A phenylalanine sits on one helix of the target, an HTH DNA binding protein from Caudoviricetes, in a patch it shares with a tryptophan, leucines and a glutamate. A nanobody designed against this patch was mutated step by step, each mutant being made from and compared with the best design so far, called the reference. Every structure and binding effect here was computed, and none was measured.

The target: MKEQLAECIRQWMLDNEMTQAEAAVFLETRQPRVNLIVNKKLDTISLGALVSYVELLGFKVKMEITQ

The starting nanobody, numbered sequentially rather than by an antibody scheme: EVQLVESGGGLVQTGDSLRLSCAASGSTSGIDWTAWFRQAPGKQRELVARVFSSGGLRYADFAKVRFTISRDTAKQTVYLQMSSLRPEDTAVYYCAVQANRWAYWGQGTQVTVSS

Structure prediction before any mutation:
Amino acid sequence: MKEQLAECIRQWMLDNEMTQAEAAVFLETRQPRVNLIVNKKLDTISLGALVSYVELLGFKVKMEITQ
Amino acid sequence: EVQLVESGGGLVQTGDSLRLSCAASGSTSGIDWTAWFRQAPGKQRELVARVFSSGGLRYADFAKVRFTISRDTAKQTVYLQMSSLRPEDTAVYYCAVQANRWAYWGQGTQVTVSS
Repeated sequence: MKEQLAECIRQWMLDNEMTQAEAAVFLETRQPRVNLIVNKKLDTISLGALVSYVELLGFKVKMEITQ
Repeated sequence: EVQLVESGGGLVQTGDSLRLSCAASGSTSGIDWTAWFRQAPGKQRELVARVFSSGGLRYADFAKVRFTISRDTAKQTVYLQMSSLRPEDTAVYYCAVQANRWAYWGQGTQVTVSS
């Protein structure tokens, strides 16, 4: 889950030719956090934070709970 | 594609007000938000304010008191009303739009505040 969200952010940066510093401004966060996202070092980044970033990029996140 | 044209910048005195305009054209139906950023000489670009298509607003801390973002959906224009301008507000102000995964930027408008 987290890796899929981080990959969306990474791909958005590539599509829009953004540096990590520029993406940090856009996402209202700091460059070190963007670096962690891009490199899939997600242990310290909550799922909620990643969902929020992806929604800023115009994606809609659906979660399914199955038994 | 979305095209953005900023206007309203200029040279003003400390304490003056200015209103910046960002006119959007092209494929504007998919806009998720419009925002103003600024970049002072030698500094990184920073958020000033953002308005979401829902009507939600977001301000940077330095802008909360002196600046107001607003939207005229009929004219597809977003405004930044700046009051009590100070020399540190001197920057190129950029309009930006997020639409359908794509980020669009305007050319920027210079605001210069003399002391």

Tyrosines in place of the binder's Arg50 and Arg58 reduced predicted binding. Both CDR2 arginines had formed salt bridges with the target's Glu28, and Arg50 had also hydrogen-bonded to the backbone of target Phe26. The mutant could not be placed reliably on the target, perhaps in part because tyrosines left no positive charge facing the glutamate.

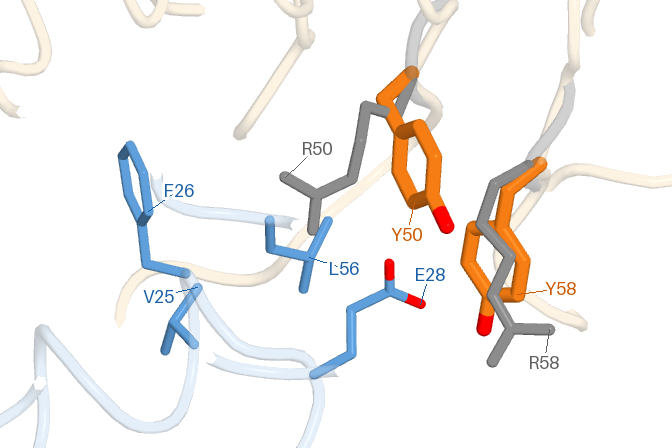
Tyrosines in place of Arg50 and Arg58, laid onto the reference pose by target Phe26, Glu28 and Leu56, with old side chains gray, new ones orange and target residues blue. Here and below, any dashes link polar atoms that lie close in one sampled model; some don't hold up in repeat predictions, and the text doesn't count them.

For lysine in place of Arg50 with serine in place of Ala103, the predicted outcome was a loss of affinity. Ala103, in CDR3, had rested against target Phe26 while its backbone hydrogen-bonded to target Asn16. A hydroxyl may suit that ring less than a methyl does, but no dependable complex emerged, and the two mutations could not be separated.

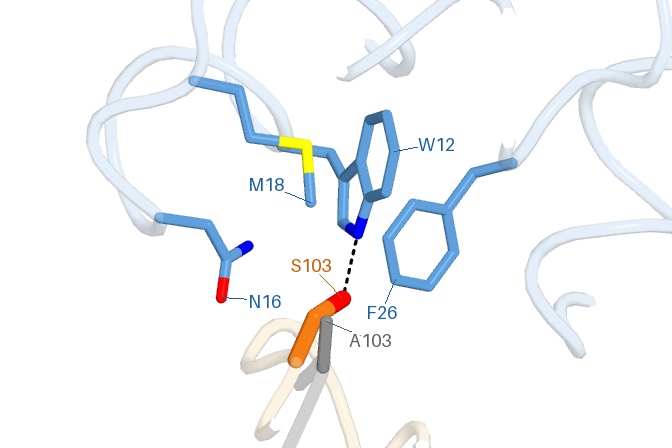
Serine in place of Ala103, near target Trp12, Asn16, Met18 and Phe26.

Proline in place of Ala103, on its own, drew a computed verdict of weaker binding, with no settled position on the target. Proline restricts the backbone and lacks an amide hydrogen, so it may have disturbed how this otherwise unchanged loop met target Asn16.

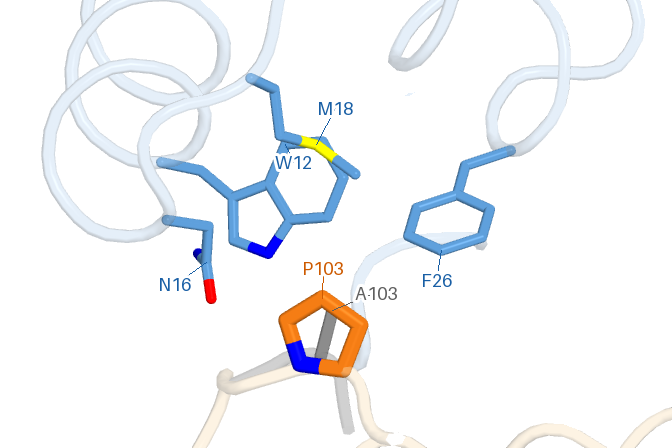
Proline in place of Ala103, with target Trp12, Asn16, Met18 and Phe26.

Tryptophan in place of Thr34 plus glycine in place of Ala103 led to a predicted affinity loss. Thr34, in CDR1, had made no lasting contact with the target, while glycine removed the methyl that had met target Phe26. Either added bulk or a looser CDR3 might have been responsible, as the modelled complex was too uncertain to tell.

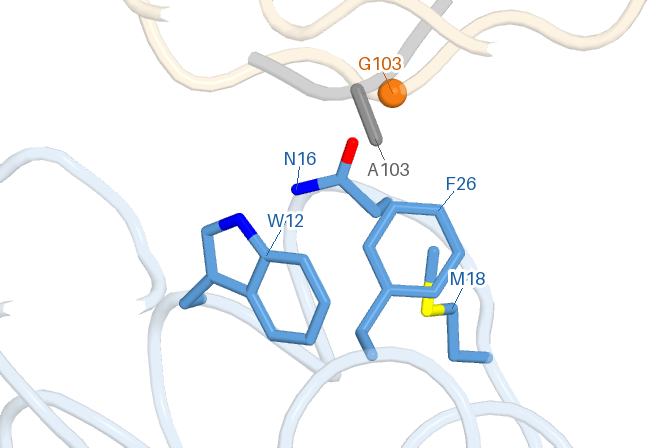
Glycine in place of Ala103, beside target Trp12, Asn16, Met18 and Phe26.

When glutamate went in place of Asp32 and serine in place of Arg50, predicted affinity fell. Asp32, in CDR1, had only grazed target Leu57 and Gly58, whereas Arg50 had reached target Phe26, Glu28 and Leu56. Serine was probably too short to span that gap, though there was no trustworthy structure to confirm it.

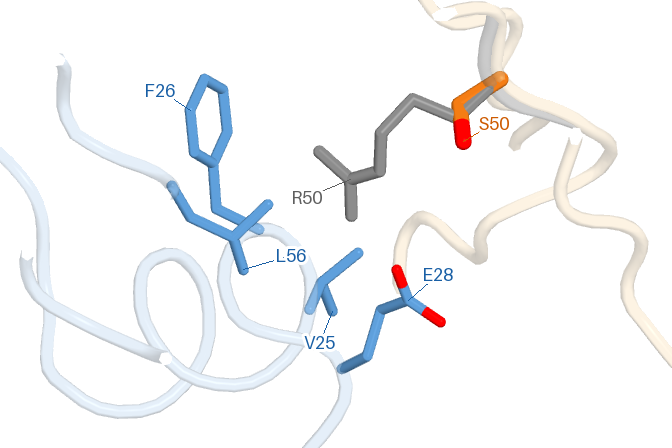
Serine in place of Arg50, laid onto the reference pose near target Phe26, Glu28 and Leu56.

The mutant with leucine in place of Asp32 and tryptophan in place of Gln98 showed reduced binding in the prediction. Gln98, in CDR3, had hydrogen-bonded to target Trp12 and the backbone of target Leu57. A bulky indole may have crowded that spot, but the binding geometry was unresolved and the leucine may also have mattered. The starting design remained the reference.

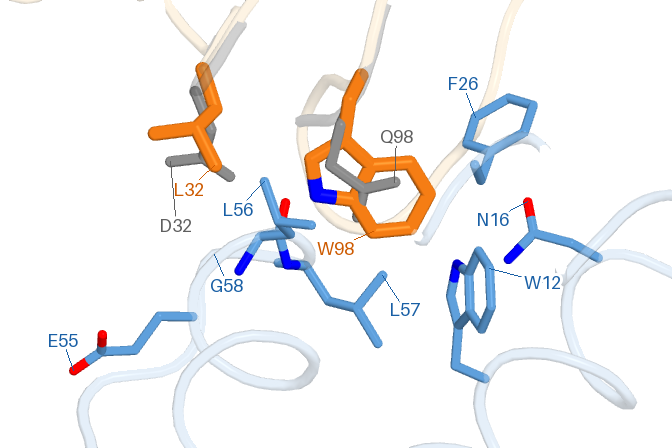
Tryptophan in place of Gln98 and leucine in place of Asp32, near target Trp12, Leu57 and Gly58.

For valine in place of Trp102 with proline in place of Ala103, the predicted outcome was a large gain of affinity. Trp102 had leaned on target Asp15, and the valine merely brushed target Asn16. The proline gave up alanine's backbone hydrogen bond but nestled against the target's Trp12, Asn16, Met18 and Phe26, a largely nonpolar cluster well suited to its ring.

Elsewhere, binder Gln44 gained a hydrogen bond to the backbone of target Thr29, while binder Arg58 and Trp105 picked up target Leu56 and Val25, respectively. Binder Arg101 lost its salt bridge to target Asp15, and Gln98 stopped packing against target Leu57. Since proline alone had hurt, the valine made the difference, perhaps by letting the loop settle where the proline could fit. Both mutations entered the reference.

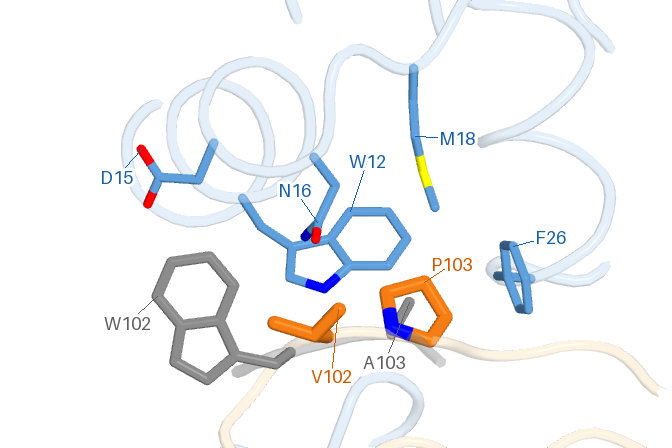
Proline in place of Ala103 and valine in place of Trp102, with target Trp12, Asp15, Asn16, Met18 and Phe26.

Lysine in place of Arg50 with leucine in place of Arg101 drew a computed verdict of much stronger binding. The lysine kept a hydrogen bond to the backbone of target Leu56 but gave up arginine's bond to target Phe26 and salt bridge to target Glu28. In CDR3, the leucine preserved the backbone hydrogen bonds to target Trp12 and Asn16 and the packing against target Phe59. No new contact explained the gain, although leucine plausibly suited those aromatic neighbours better than a charge that had lost its partner. Both mutations were carried forward.

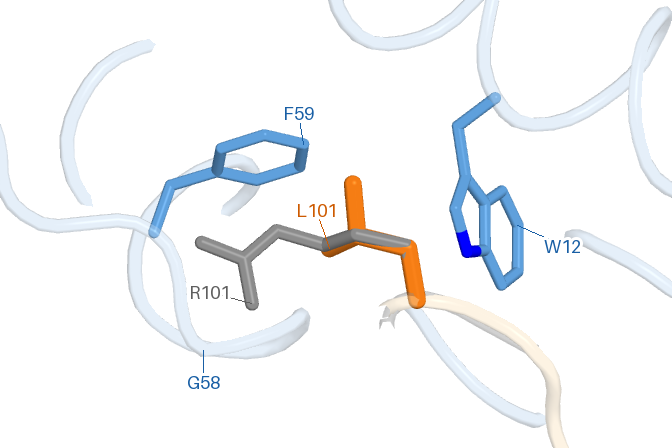
Leucine in place of Arg101, beside target Trp12, Gly58 and Phe59.

Aspartate in place of Ser53 left predicted affinity about level. Neither side chain at this CDR2 position held a consistent contact with the target, and the reference kept its serine.

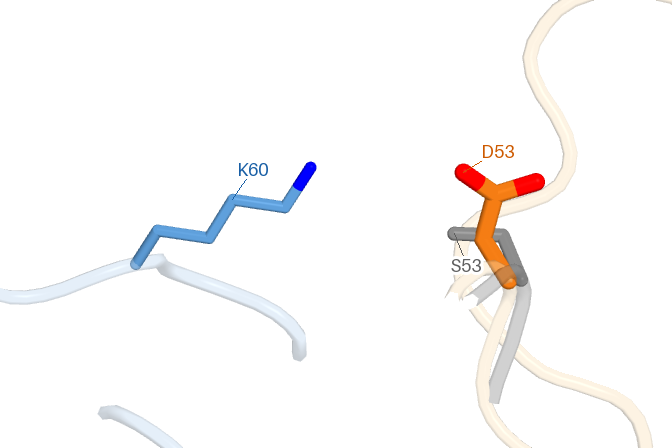
Aspartate in place of Ser53, with target Lys60.

With glutamine in place of Asp32, predicted affinity dropped. Aspartate had skimmed target Leu57, and glutamine skimmed both it and target Gly58. Such faint contacts did not explain the loss.

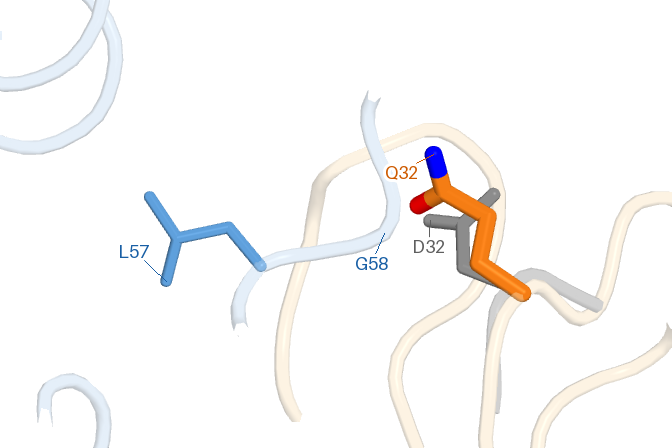
Glutamine in place of Asp32, near target Leu57 and Gly58.

The mutant carrying tyrosine in place of Phe52 and arginine in place of Leu101 showed weaker predicted binding. In CDR2, Phe52 had lain against target Leu56, but tyrosine met target Gly58 instead. Arginine kept leucine's contacts, and binder Pro103 gained packing against target Trp12. The cost could have come from leaving the nonpolar Leu56 side chain, from restoring a charge beside target Phe59, or from both.

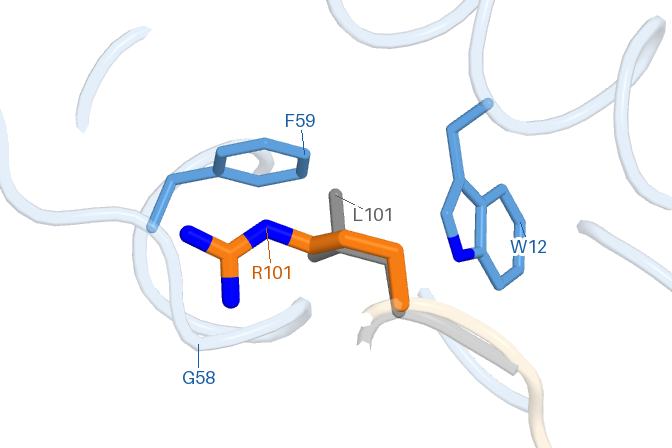
Arginine in place of Leu101, beside target Trp12, Gly58 and Phe59.

For tryptophan in place of Phe52 with threonine in place of Val102, the prediction was a loss of affinity. Tryptophan stayed on target Leu56 and added a hydrogen bond to the backbone of target Glu55. Threonine, like valine, hardly reached target Asn16, and binder Pro103 again gained contact with target Trp12. The interface looked no poorer, so the contacts left this result unexplained.

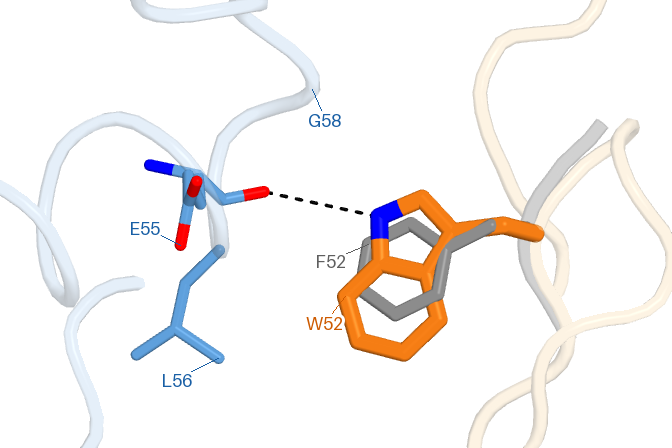
Tryptophan in place of Phe52, with target Glu55, Leu56 and Gly58.

On glutamine in place of Arg58 with asparagine in place of Gln98, the computed verdict was a badly impaired binder, with no convincing placement on the target. Arg58 had paired with target Glu28 and lain against both it and target Leu56. Glutamine could not supply that charge, and asparagine may have fallen short of Gln98's partners, target Trp12 and Leu57. Neither mutation could be blamed alone.

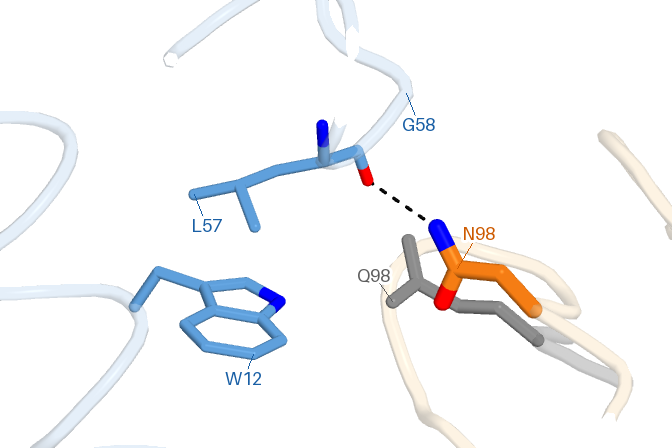
Asparagine in place of Gln98, near target Trp12, Leu57 and Gly58.

Methionine in place of Trp33 plus valine in place of Phe52 brought a large predicted affinity loss. Trp33, in CDR1, had pressed against target Phe26, and Phe52 against target Leu56. Removing both rings probably stripped cover from this nonpolar surface, although the mutant's own contacts could not be established.

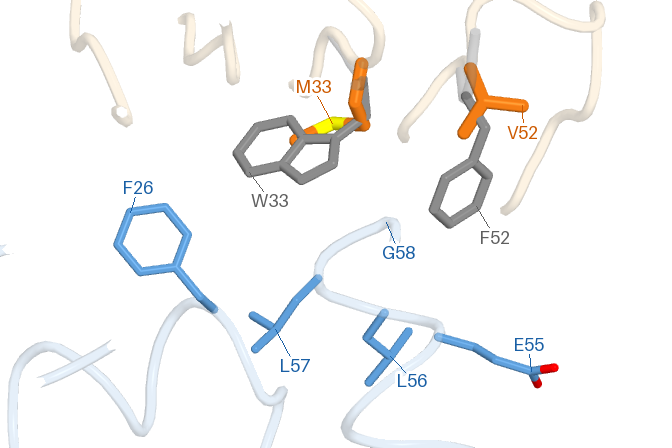
Methionine in place of Trp33 and valine in place of Phe52, laid onto the reference pose by target Phe26, Leu56 and Leu57.

When arginine went in place of Lys50 and glycine in place of Pro103, predicted affinity fell steeply, and the complex became uncertain. Pro103 had sat against target Met18 and Phe26, and glycine offered neither its surface nor its stiffness. Arg50 had been compatible with a well-defined interface earlier, which made glycine the likelier cause without proving it.

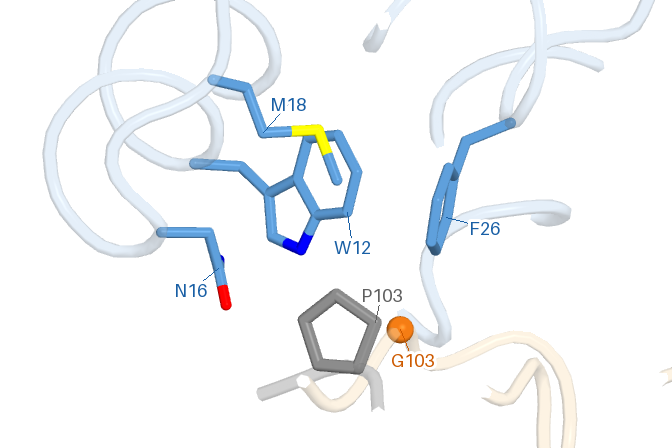
Glycine in place of Pro103, with target Trp12, Asn16, Met18 and Phe26.

The mutant with serine in place of Gln98 showed improved predicted binding. Serine surrendered the hydrogen bonds to target Trp12 and Leu57, keeping only a light touch on the latter. Around it, however, binder Asp32 and Leu101 closed onto target Gly58, and binder Trp33 gained a hydrogen bond to the backbone of target Leu56. The small side chain may have let its neighbours fit more closely, a benefit not evident in the earlier double mutant containing asparagine. This became the reference.

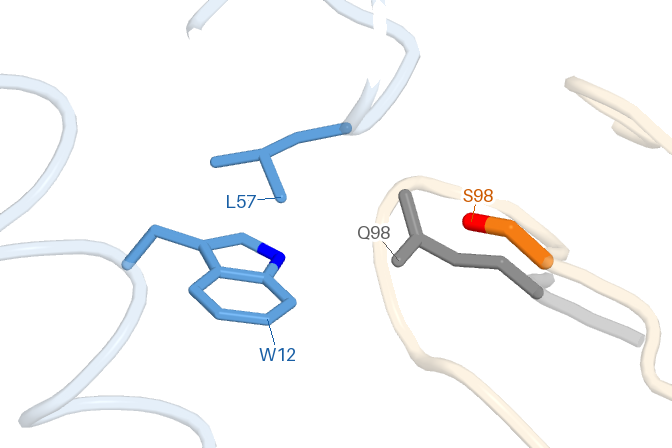
Serine in place of Gln98, near target Trp12 and Leu57.

For asparagine in place of Arg58 with isoleucine in place of Leu101, the predicted outcome was a large loss of affinity. Asparagine traded the salt bridge with target Glu28 for a hydrogen bond and lost the packing against it and target Leu56. Isoleucine added packing against target Trp12 but lost the backbone hydrogen bond to target Asn16, possibly because branching close to the backbone shifted the loop. Either change could have contributed.

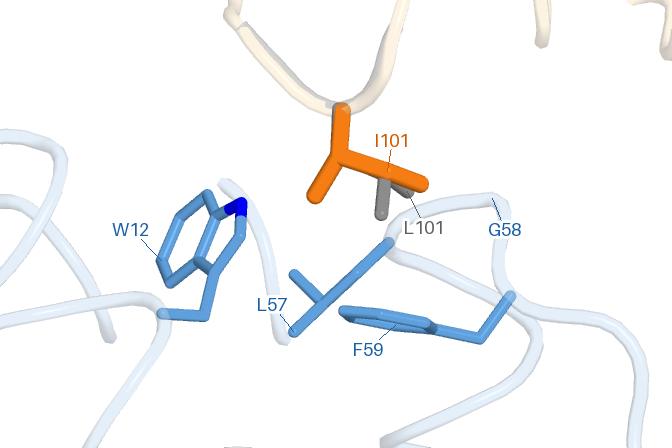
Isoleucine in place of Leu101, with target Trp12, Leu57, Gly58 and Phe59.

The best design overall therefore carried lysine in place of Arg50, serine in place of Gln98, leucine in place of Arg101, valine in place of Trp102 and proline in place of Ala103. It was predicted to bind far better than the start, and its interface was modelled with confidence.

Its sequence: EVQLVESGGGLVQTGDSLRLSCAASGSTSGIDWTAWFRQAPGKQRELVAKVFSSGGLRYADFAKVRFTISRDTAKQTVYLQMSSLRPEDTAVYYCAVSANLVPYWGQGTQVTVSS

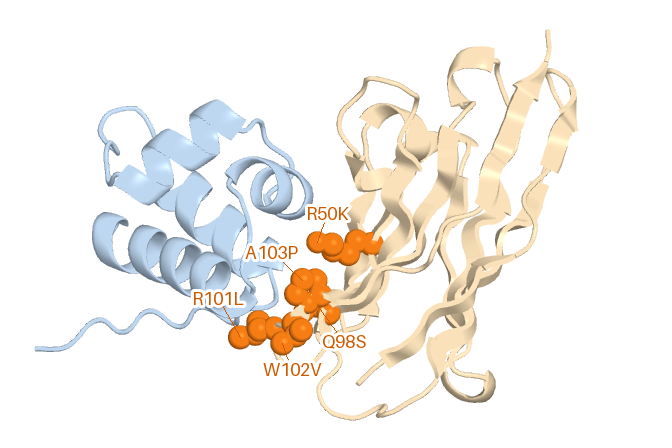
The whole final complex, with the target pale blue, the binder pale orange and side chains that differ from the start as orange spheres.

The predictions favored a binder that covered the target's nonpolar patch while hydrogen-bonding to the backbone beside it. In CDR3, that meant proline at 103 against target Trp12, Met18 and Phe26, accompanied by valine at 102 and a small serine at 98. Leucine at 101 lay over target Gly58 and Phe59, with its backbone bonded to target Trp12 and Asn16. The binder's aromatic Trp33, Phe37, Phe52 and Trp105 covered target Val25, Phe26 and Leu56. Long, positive side chains suited CDR2, with Lys50 reaching the backbone of target Leu56 and Arg58 pairing with target Glu28.

The predictions disfavored glutamine at binder position 32, and proline at 103 while tryptophan remained at 102. On the evidence of paired mutations only, they also argued against glycine at 103, a neutral residue at 50 or 58, replacing Phe52, and removing the rings at 33 and 52 together. Extra hydrogen bonds and salt bridges were no guarantee of better predicted affinity, and the fit of neighbouring residues seemed to count for more.